# Nanobody variants against a GyrI-like protein

The target is a GyrI-like small molecule binding domain-containing protein from Weissella.

Target sequence: MKFDIKKTAEFKATRTPKIIERPRRRVLCIDGFGDPNNDHFEEYVKAMYACAYGIKMGYKKMQADSIEGDKRDFVVPPLQGYWSISEAAQKAGTWTKDDFVFRLEIVIPDFVSSDYIQRKIDETVISKPDILRIKDVYVGDIEAVTSCHILHVGPYDTEPESFKVMNDYLIAQGYDRTSKNHREIYLGDVRKAKPENLKTILEVTVQEKMVTGS

Starting nanobody, numbered sequentially along the chain: QVQLVESGGGVVQTGDSLMLSCTVSGHTSNIFGAGWFRQTPRKQREFVAAIQWIDGLTIYGNSVKGRFTVSRDNAKNMVYLRMNSLKPEDTAVYFCAVTSKVFLLQGREEDFAYWGQGTQVTVSS

Here is the predicted structure of the unmutated complex.
């Protein structure tokens, strides 16, 4: 039985915005800063996938050595990122891409224990010391939230168009965003896709508007 | 200009549970997360747990993973550490700390700007 998180609601965005309940998720993480178009961004991604595939392959081997009937396996999910700007840029009221701060995330299925994940991270740090950011990978849990998401097709610089569609939808549905931050889920191979063919799920956390006077 | 006050420490027996509380006061608009550290007499300060405000991300030190839970109550400006299945090795002074960094919450001591005075937890055999 092979778990594929892409079959869950949070990964099934369309160009029509939708409010969903995103569950609590265990995530492999790395924190970073700066312009994602710079070459240094690749070192964050390399570290994340080195750990994610170490976890996946070791888990598959452990299941193959087991005699029990429920042999769980999973697909490594798409990379995602949670984006903000630096404190200094927030105070200044202006920013460039160099002011970006981010947490890259790869969701790990709930049936994979945190102790196992940490052991595999530690092993990967030892076995792949030449990956610059490998020591910066960690595991954590993000809380369940009500969110709104939309599929954005095209260059990242055109994302404001999709955010406008999402904002109009939220107003019509009686919801507010709870922060200016957002999560992106990168579908497909972003290194090989033409900019016009990029597919990115945009997600924001929301809450129902309070009824005035009640 | 942030002040932190821990409470809830004490003497307990192996296997017991205990909950620590941390009250955060002062200029908190620039606080993006909170954590717990612990210090034994002969060792360096050890990371225990942290929680990030923006999406509730939690991380735990290896020695407490699965036994301890960090949580928050933003309405009360409180941070909690629930400690289950306590062991003599958990005996330490526990410090609450908060960070002004949006991210980079990897449990590194240098990421935390403000610290409480600490509360003693002693776990008897």
């Amino acid at each position: 039985m092979k778990f594929d998180i892409k079959k869950t609601a949070e990964f099934k965005a369309t160009r029509t915005p939708k409010i969903i309940e995103r569950p609590r998720r265990r995530v492999l993480c790395i924190d970073g800063f700066g312009d994602p178009n710079n070459d240094h961004f690749e070192e964050y991604v390399k570290a994340m996938y080195a750990c994610a595939y170490g976890i996946k392959m070791g888990y598959k081997k452990m299941q193959a050595d087991s005699i029990e009937g429920d042999k769980r396996d999973f697909v490594v999910p798409p990379l995602q990122g949670y984006w903000s700007i630096s404190e200094a840029a927030q105070k200044a009221g202006t920013w460039t891409k160099d002011d970006f701060v981010f947490r890259l995330e790869i969701v790990i299925p709930d049936f994979v224990s945190s102790d196992y994940i940490q052991r595999k991270i530690d092993e990967t740090v030892i076995s792949k010391p030449d990956i610059l950011r490998i020591k910066d990978v960690y595991v954590g849990d993000i809380e369940a939230v009500t969110s709104c998401h939309i599929l954005h097709v095209g260059p990242y610089d055109t994302e404001p168009e999709s955010f406008k569609v999402m904002n109009d939808y939220l107003i019509a549905q009686g919801y507010d965003r709870t922060s200016k931050n957002h999560r992106e889920i990168y579908l497909g191979d972003v290194r090989k896709a033409k900019p016009e063919n990029l597919k990115t799920i945009l997600e924001v956390t929301v809450q129902e508007k309070m009824v005035t006077g009640s | 200009q942030v002040q932190l006050v821990e409470s809830g420490g004490g003497v307990v027996q192996t296997g017991d549970s205990l909950m620590l509380s941390c009250t955060v006061s002062g200029h908190t608009s620039n606080i993006f997360g909170a954590g717990w550290f612990r210090q034994t007499p002969r060792k360096q300060r050890e990371f225990v747990a942290a929680i990030q405000w923006i999406d509730g991300l939690t991380i735990y030190g290896n020695s407490v993973k699965g036994r301890f839970t960090v949580s928050r109550d933003n309405a009360k400006n409180m941070v909690y550490l629930r400690m289950n299945s306590l062991k003599p090795e958990d005996t330490a002074v526990y410090f609450c700390a908060v960070t002004s960094k949006v991210f980079l919450l990897q449990g590194r001591e240098e990421d935390f700007a403000y610290w409480g005075q600490g509360t003693q937890v002693t776990v008897s055999s």

All structures and changes in binding described here are predicted, not measured.

## CDR1 and CDR2

Assume the binder carries L57→Y. Is binding predicted to drop?

Prediction: Yes, sharply. In CDR2, L57 rests against the target's R103 and I142. With tyrosine there is no reliable pose, perhaps because the ring is too bulky. The leucine stays.

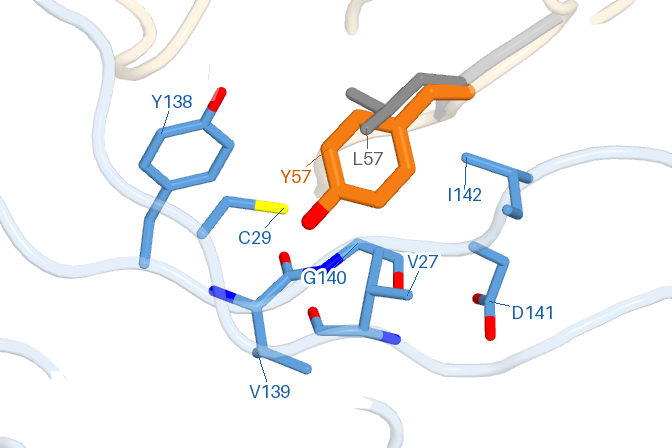
L57→Y overlaid on the earlier pose near target Y138 and I142, with the old side chain gray, the new one orange and target residues blue. In every panel, a dashed line is a polar contact in that particular model; the text follows the consensus of the predictions, so the two can differ.

Is the N30→Y variant expected to bind worse than the best design so far?

Prediction: No, far better. N30 in CDR1 has no lasting contact, whereas tyrosine lies against the target's helical K91, plausibly along its hydrocarbon stem. Binder F32, L57 and V102 gain contacts with target Q90, G140 and S86 respectively, although two backbone hydrogen bonds to target E87 disappear. The swap is kept.

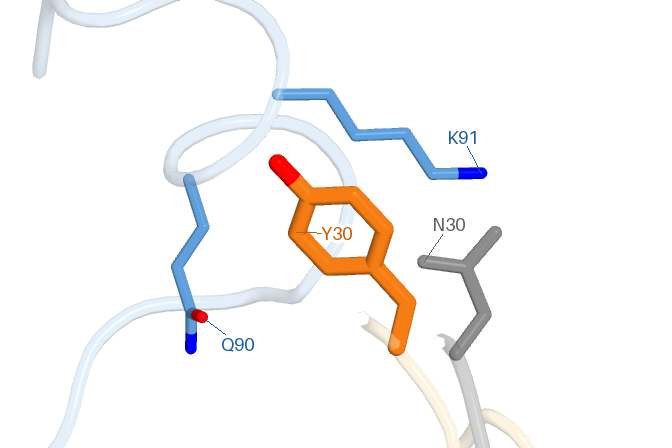
N30→Y beside target Q90 and K91.

Does L57→A strengthen the binder's predicted hold?

Prediction: No, it weakens greatly. Leucine covers target R103, G140 and I142, while alanine gives no dependable pose. A methyl group is probably too small to fill that space.

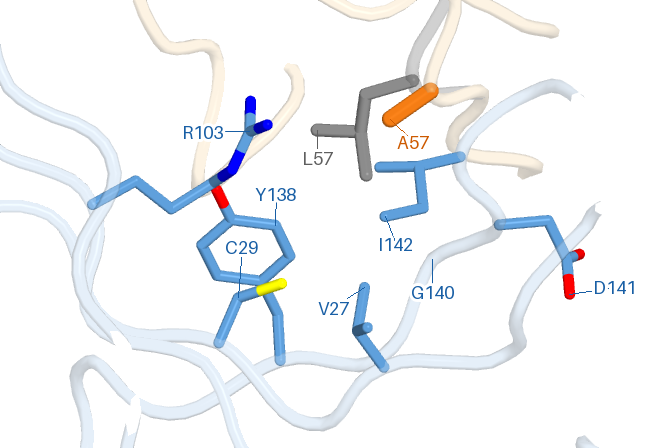
L57→A overlaid on the earlier pose near target R103, G140 and I142.

## CDR3 and the neighbouring loops

Suppose Y30→S + F32→Y + V102→L are introduced. Is binding predicted to fall?

Prediction: Yes, steeply. Binder Y30 meets target K91, F32 meets E87 and Q90, and the CDR3 valine meets S86 and V101. With all three changed, the pose is uncertain and no single swap can be blamed.

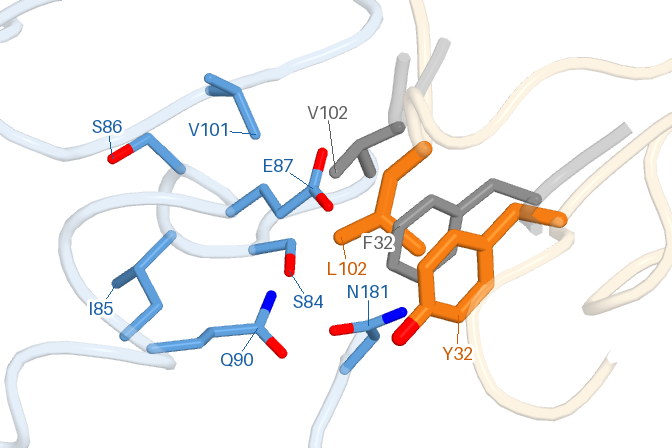
V102→L and F32→Y near target S86, E87, Q90 and V101.

Is the F103→Y variant a poorer predicted binder than the best design so far?

Prediction: Yes, much poorer. Binder F103 sits among the target's D31, Y82, V101, F102 and R103. Tyrosine yields no convincing pose, suggesting that this partly hydrophobic site cannot accommodate the extra hydroxyl.

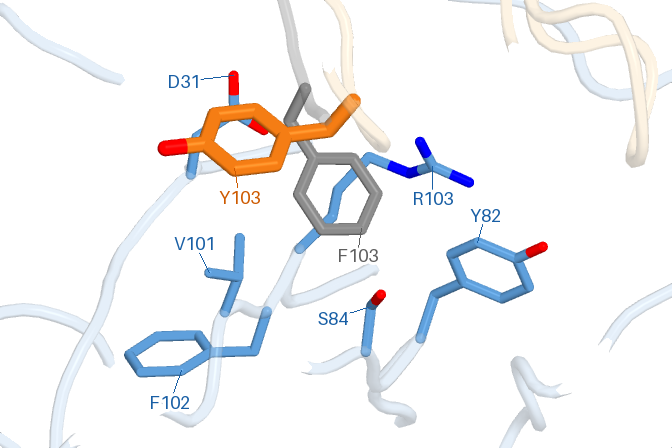
F103→Y among target D31, Y82, V101, F102 and R103.

Does T58→K tighten binding in the prediction?

Prediction: No, it loosens considerably. Either residue at this CDR2 position forms a backbone-to-backbone hydrogen bond with target D141, so the contacts leave the loss unexplained.

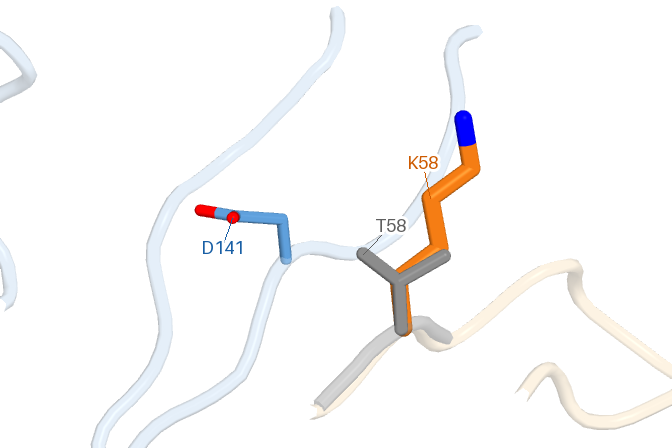
T58→K beside target D141.

Assume V102→Q is made. Is binding expected to drop?

Prediction: Yes, by a lot. Glutamine trades the valine's packing on target S86 and V101 for a hydrogen bond to S84. Binder Y30 and F32 also lose target K91 and Q90. In this setting, one polar bond apparently fails to repay the lost packing.

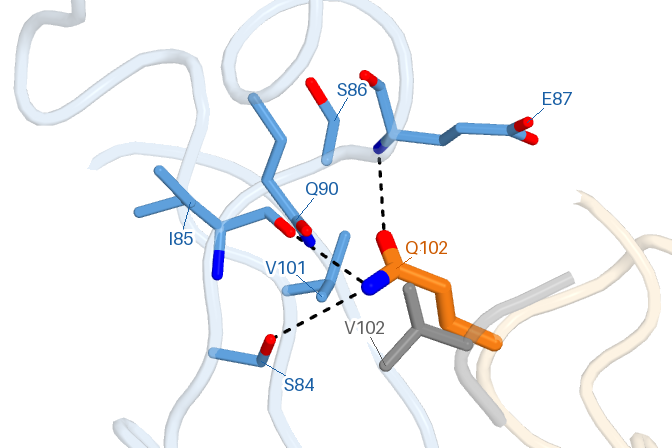
V102→Q near target S84, S86 and V101.

Is the V102→L variant predicted to bind worse than the best design so far?

Prediction: Yes, far worse. Valine fits against target S86 and V101, but leucine leaves the pose unresolved even as a lone swap. Both are hydrophobic, so shape is the likelier problem.

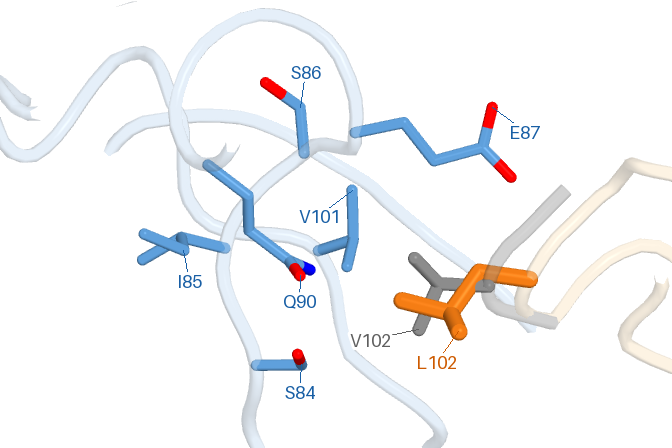
V102→L near target S86 and V101.

Does L105→I + E110→D improve the computed binding?

Prediction: No, it gets weaker. Binder L105 leans on target D31, which isoleucine only grazes, and binder L57 loses target G140. Position 110 has no stable contact either way. Branching nearer the backbone may suit position 105 poorly, though that swap is not tested alone.

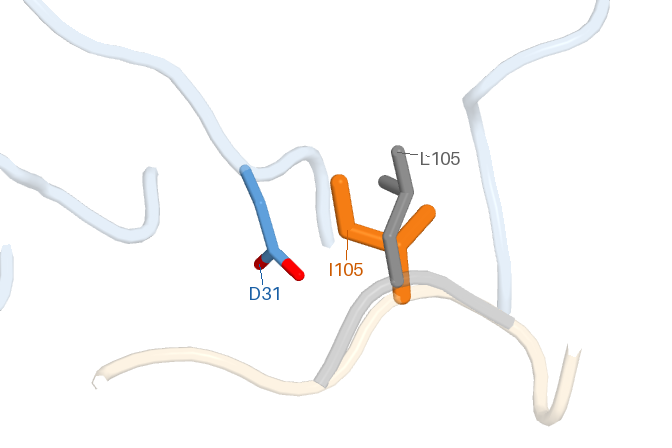
L105→I beside target D31.

Suppose the binder takes Y30→S + S100→K. Is binding predicted to decline?

Prediction: Yes, heavily. Serine gives up the tyrosine's contact with target K91. At CDR3 position 100, lysine only brushes target E87, as serine did, and forms no salt bridge. Binder I54 gains a backbone hydrogen bond to target Y82, but D55 loses its own to E143, and binder L57 and V102 each lose some packing.

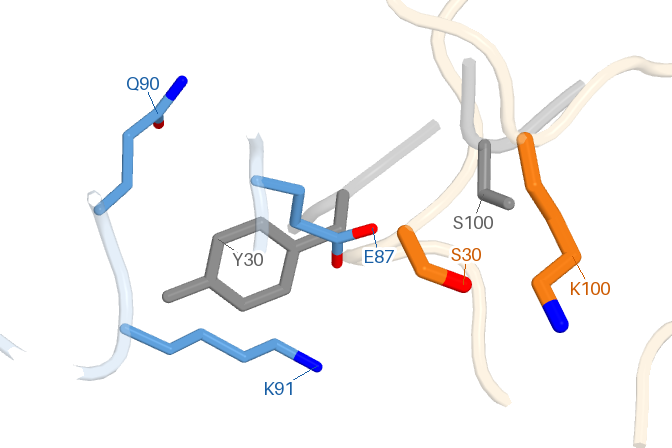
Y30→S and S100→K near target E87, Q90 and K91.

Is the Q52→H + V102→Q + Q106→K variant expected to bind worse than the best design so far?

Prediction: No, better, and all three swaps are kept. Binder Q102 again bonds to target S84, but now also bonds to the I85 backbone and retains packing on V101. CDR2 position 52 exchanges a faint contact with target R103 for one with Y82. In CDR3, K106 keeps the glutamine's packing on target D136 and Y138 and its bond to the K135 backbone, losing the bond to D136. Binder F32 loses target Q90.

Since V102→Q fares badly alone, its companions seem to matter, but their contributions cannot be separated.

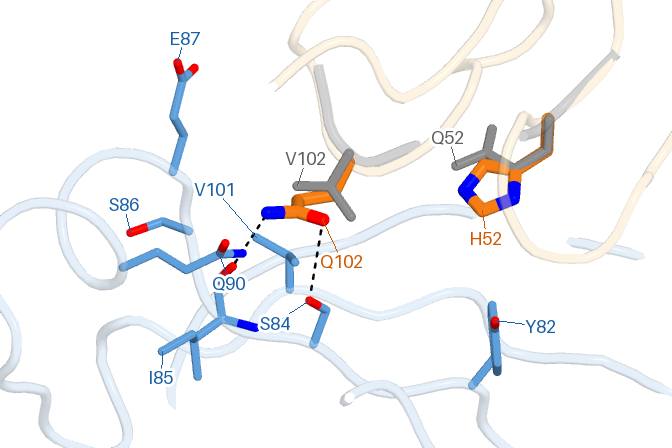
V102→Q and Q52→H near target Y82, S84, I85 and V101.

Does Y30→N + F103→M strengthen the modelled hold on the target?

Prediction: Yes, and both swaps carry forward. Methionine keeps the ring's contacts with target Y82, V101 and F102, exchanging R103 for D31. Binder Q102 gains packing on target S86 and a bond to the E87 backbone. The restored N30 only skims target E87 and K91, where tyrosine packed. Flexible methionine may let CDR3 settle more closely, though neither swap is isolated.

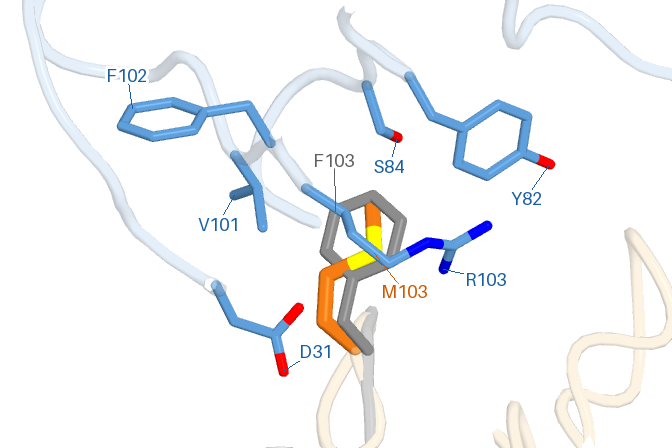
F103→M among target D31, Y82, V101 and F102.

## CDR2 along the target's strands

Assume N30→H + G56→Y + L57→K are introduced. Is binding predicted to drop?

Prediction: Yes, sharply, with no reliable pose. Binder N30 and G56 have only slight contacts, but L57 now spans target R103, Y138, G140, D141 and I142. Placing a positive charge near that arginine is one plausible cause among the three swaps.

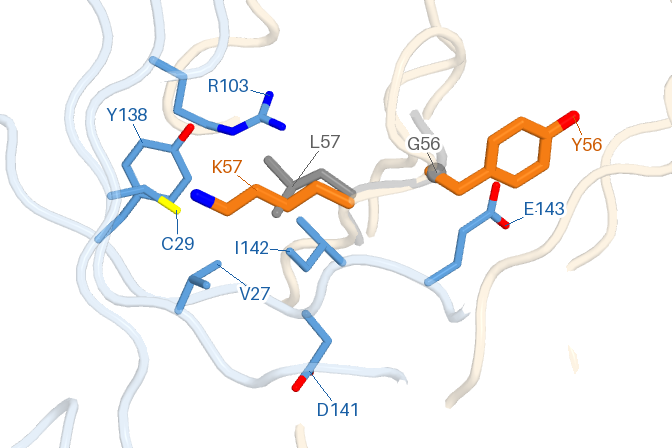
L57→K and G56→Y overlaid on the earlier pose near target R103, I142 and E143.

Is the G56→A + T58→H + I59→V variant a weaker predicted binder than the best design so far?

Prediction: Yes, much weaker. Binder A56 and H58 both press on target E143, and histidine adds a hydrogen bond to it. The backbone bond to target D141 and position 59's packing on target Y138 survive. However, framework R72 loses its salt bridge to E143, so the new contacts may displace a more valuable one.

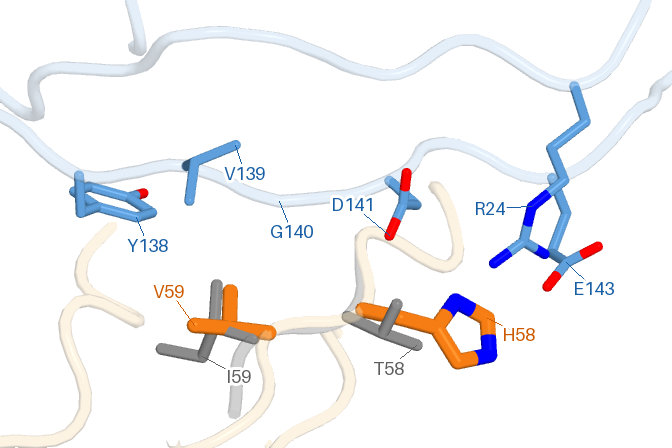
T58→H and I59→V near target Y138, D141 and E143.

Does L57→H give a stronger predicted grip?

Prediction: No, a far weaker one. Leucine's broad contact with target R103 and the Y138–I142 strand gives way to an uncertain pose. A flat, polar ring probably matches this surface poorly.

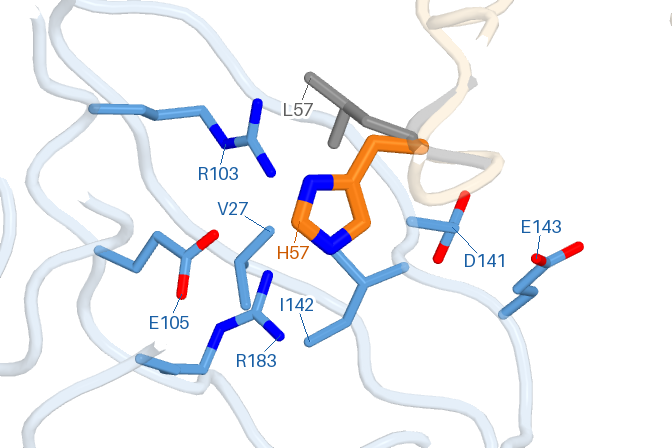
L57→H overlaid on the earlier pose near target R103, D141 and I142.

Suppose T58→K + I59→R are made. Is binding expected to fall?

Prediction: Yes, steeply. Position 58 still bonds to the target's D141 backbone and position 59 still meets target Y138, but binder K106 loses its contact with that tyrosine. Arginine may crowd it, although T58→K alone was already costly in an earlier design.

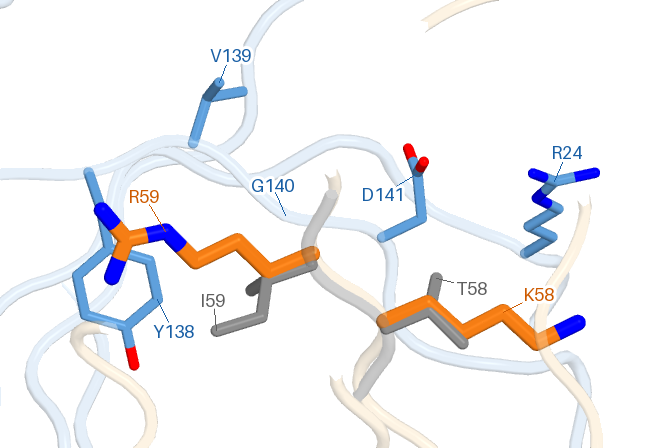
T58→K and I59→R near target Y138 and D141.

Is the N30→M + D55→G + L105→T variant predicted to bind worse than the best design so far?

Prediction: Yes, far worse. Glycine removes binder D55's salt bridges to target R103 and R183, along with its unfavorable closeness to target E105. Binder T105 still touches target D31 but lacks the backbone hydrogen bond, and M30 finds no steady partner. Binder L57 loses target D141 and I142, and R72 loses E143. New contacts from binder positions 54–56 to target Y82 and E143 do not compensate. The lost salt bridges are a likely, though unisolated, cause.

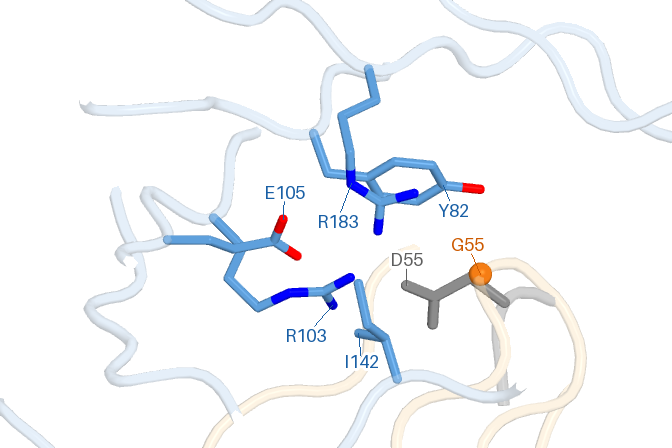
D55→G near target Y82, R103, E105 and R183.

## The whole interface

The best design carries Q52→H + V102→Q + F103→M + Q106→K. It has a confidently modelled interface and is predicted to bind far better than the start.

Final sequence: QVQLVESGGGVVQTGDSLMLSCTVSGHTSNIFGAGWFRQTPRKQREFVAAIHWIDGLTIYGNSVKGRFTVSRDNAKNMVYLRMNSLKPEDTAVYFCAVTSKQMLLKGREEDFAYWGQGTQVTVSS

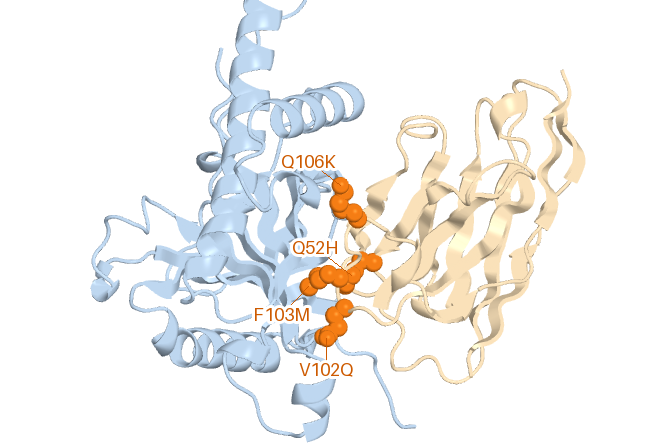
The final complex, with the target pale blue, the binder pale orange and side chains that differ from the start as orange spheres.

In CDR2, the predictions favor leucine at 57 against target R103 and I142, and an acidic D55 between target R103 and R183. They also favor retaining T58 and I59 along the target's D141 and Y138, with target E143 left available to framework R72.

In CDR3, they favor a hydrophobic residue at 103, methionine in the best design, against target Y82, V101 and F102. Binder L105 meets target D31, and the long K106 lies on target D136 and Y138. Glutamine at 102 bonds to the target's S84–E87 stretch, but is favored only alongside H52 and K106. In CDR1, F32 rests on target E87, while tyrosine at 30 helps early and proves dispensable once M103 accompanies its removal.

The predictions argue against small, aromatic or charged replacements at 57, lysine at 58, leucine at 102, tyrosine at 103, and new contacts that come at the expense of existing salt bridges.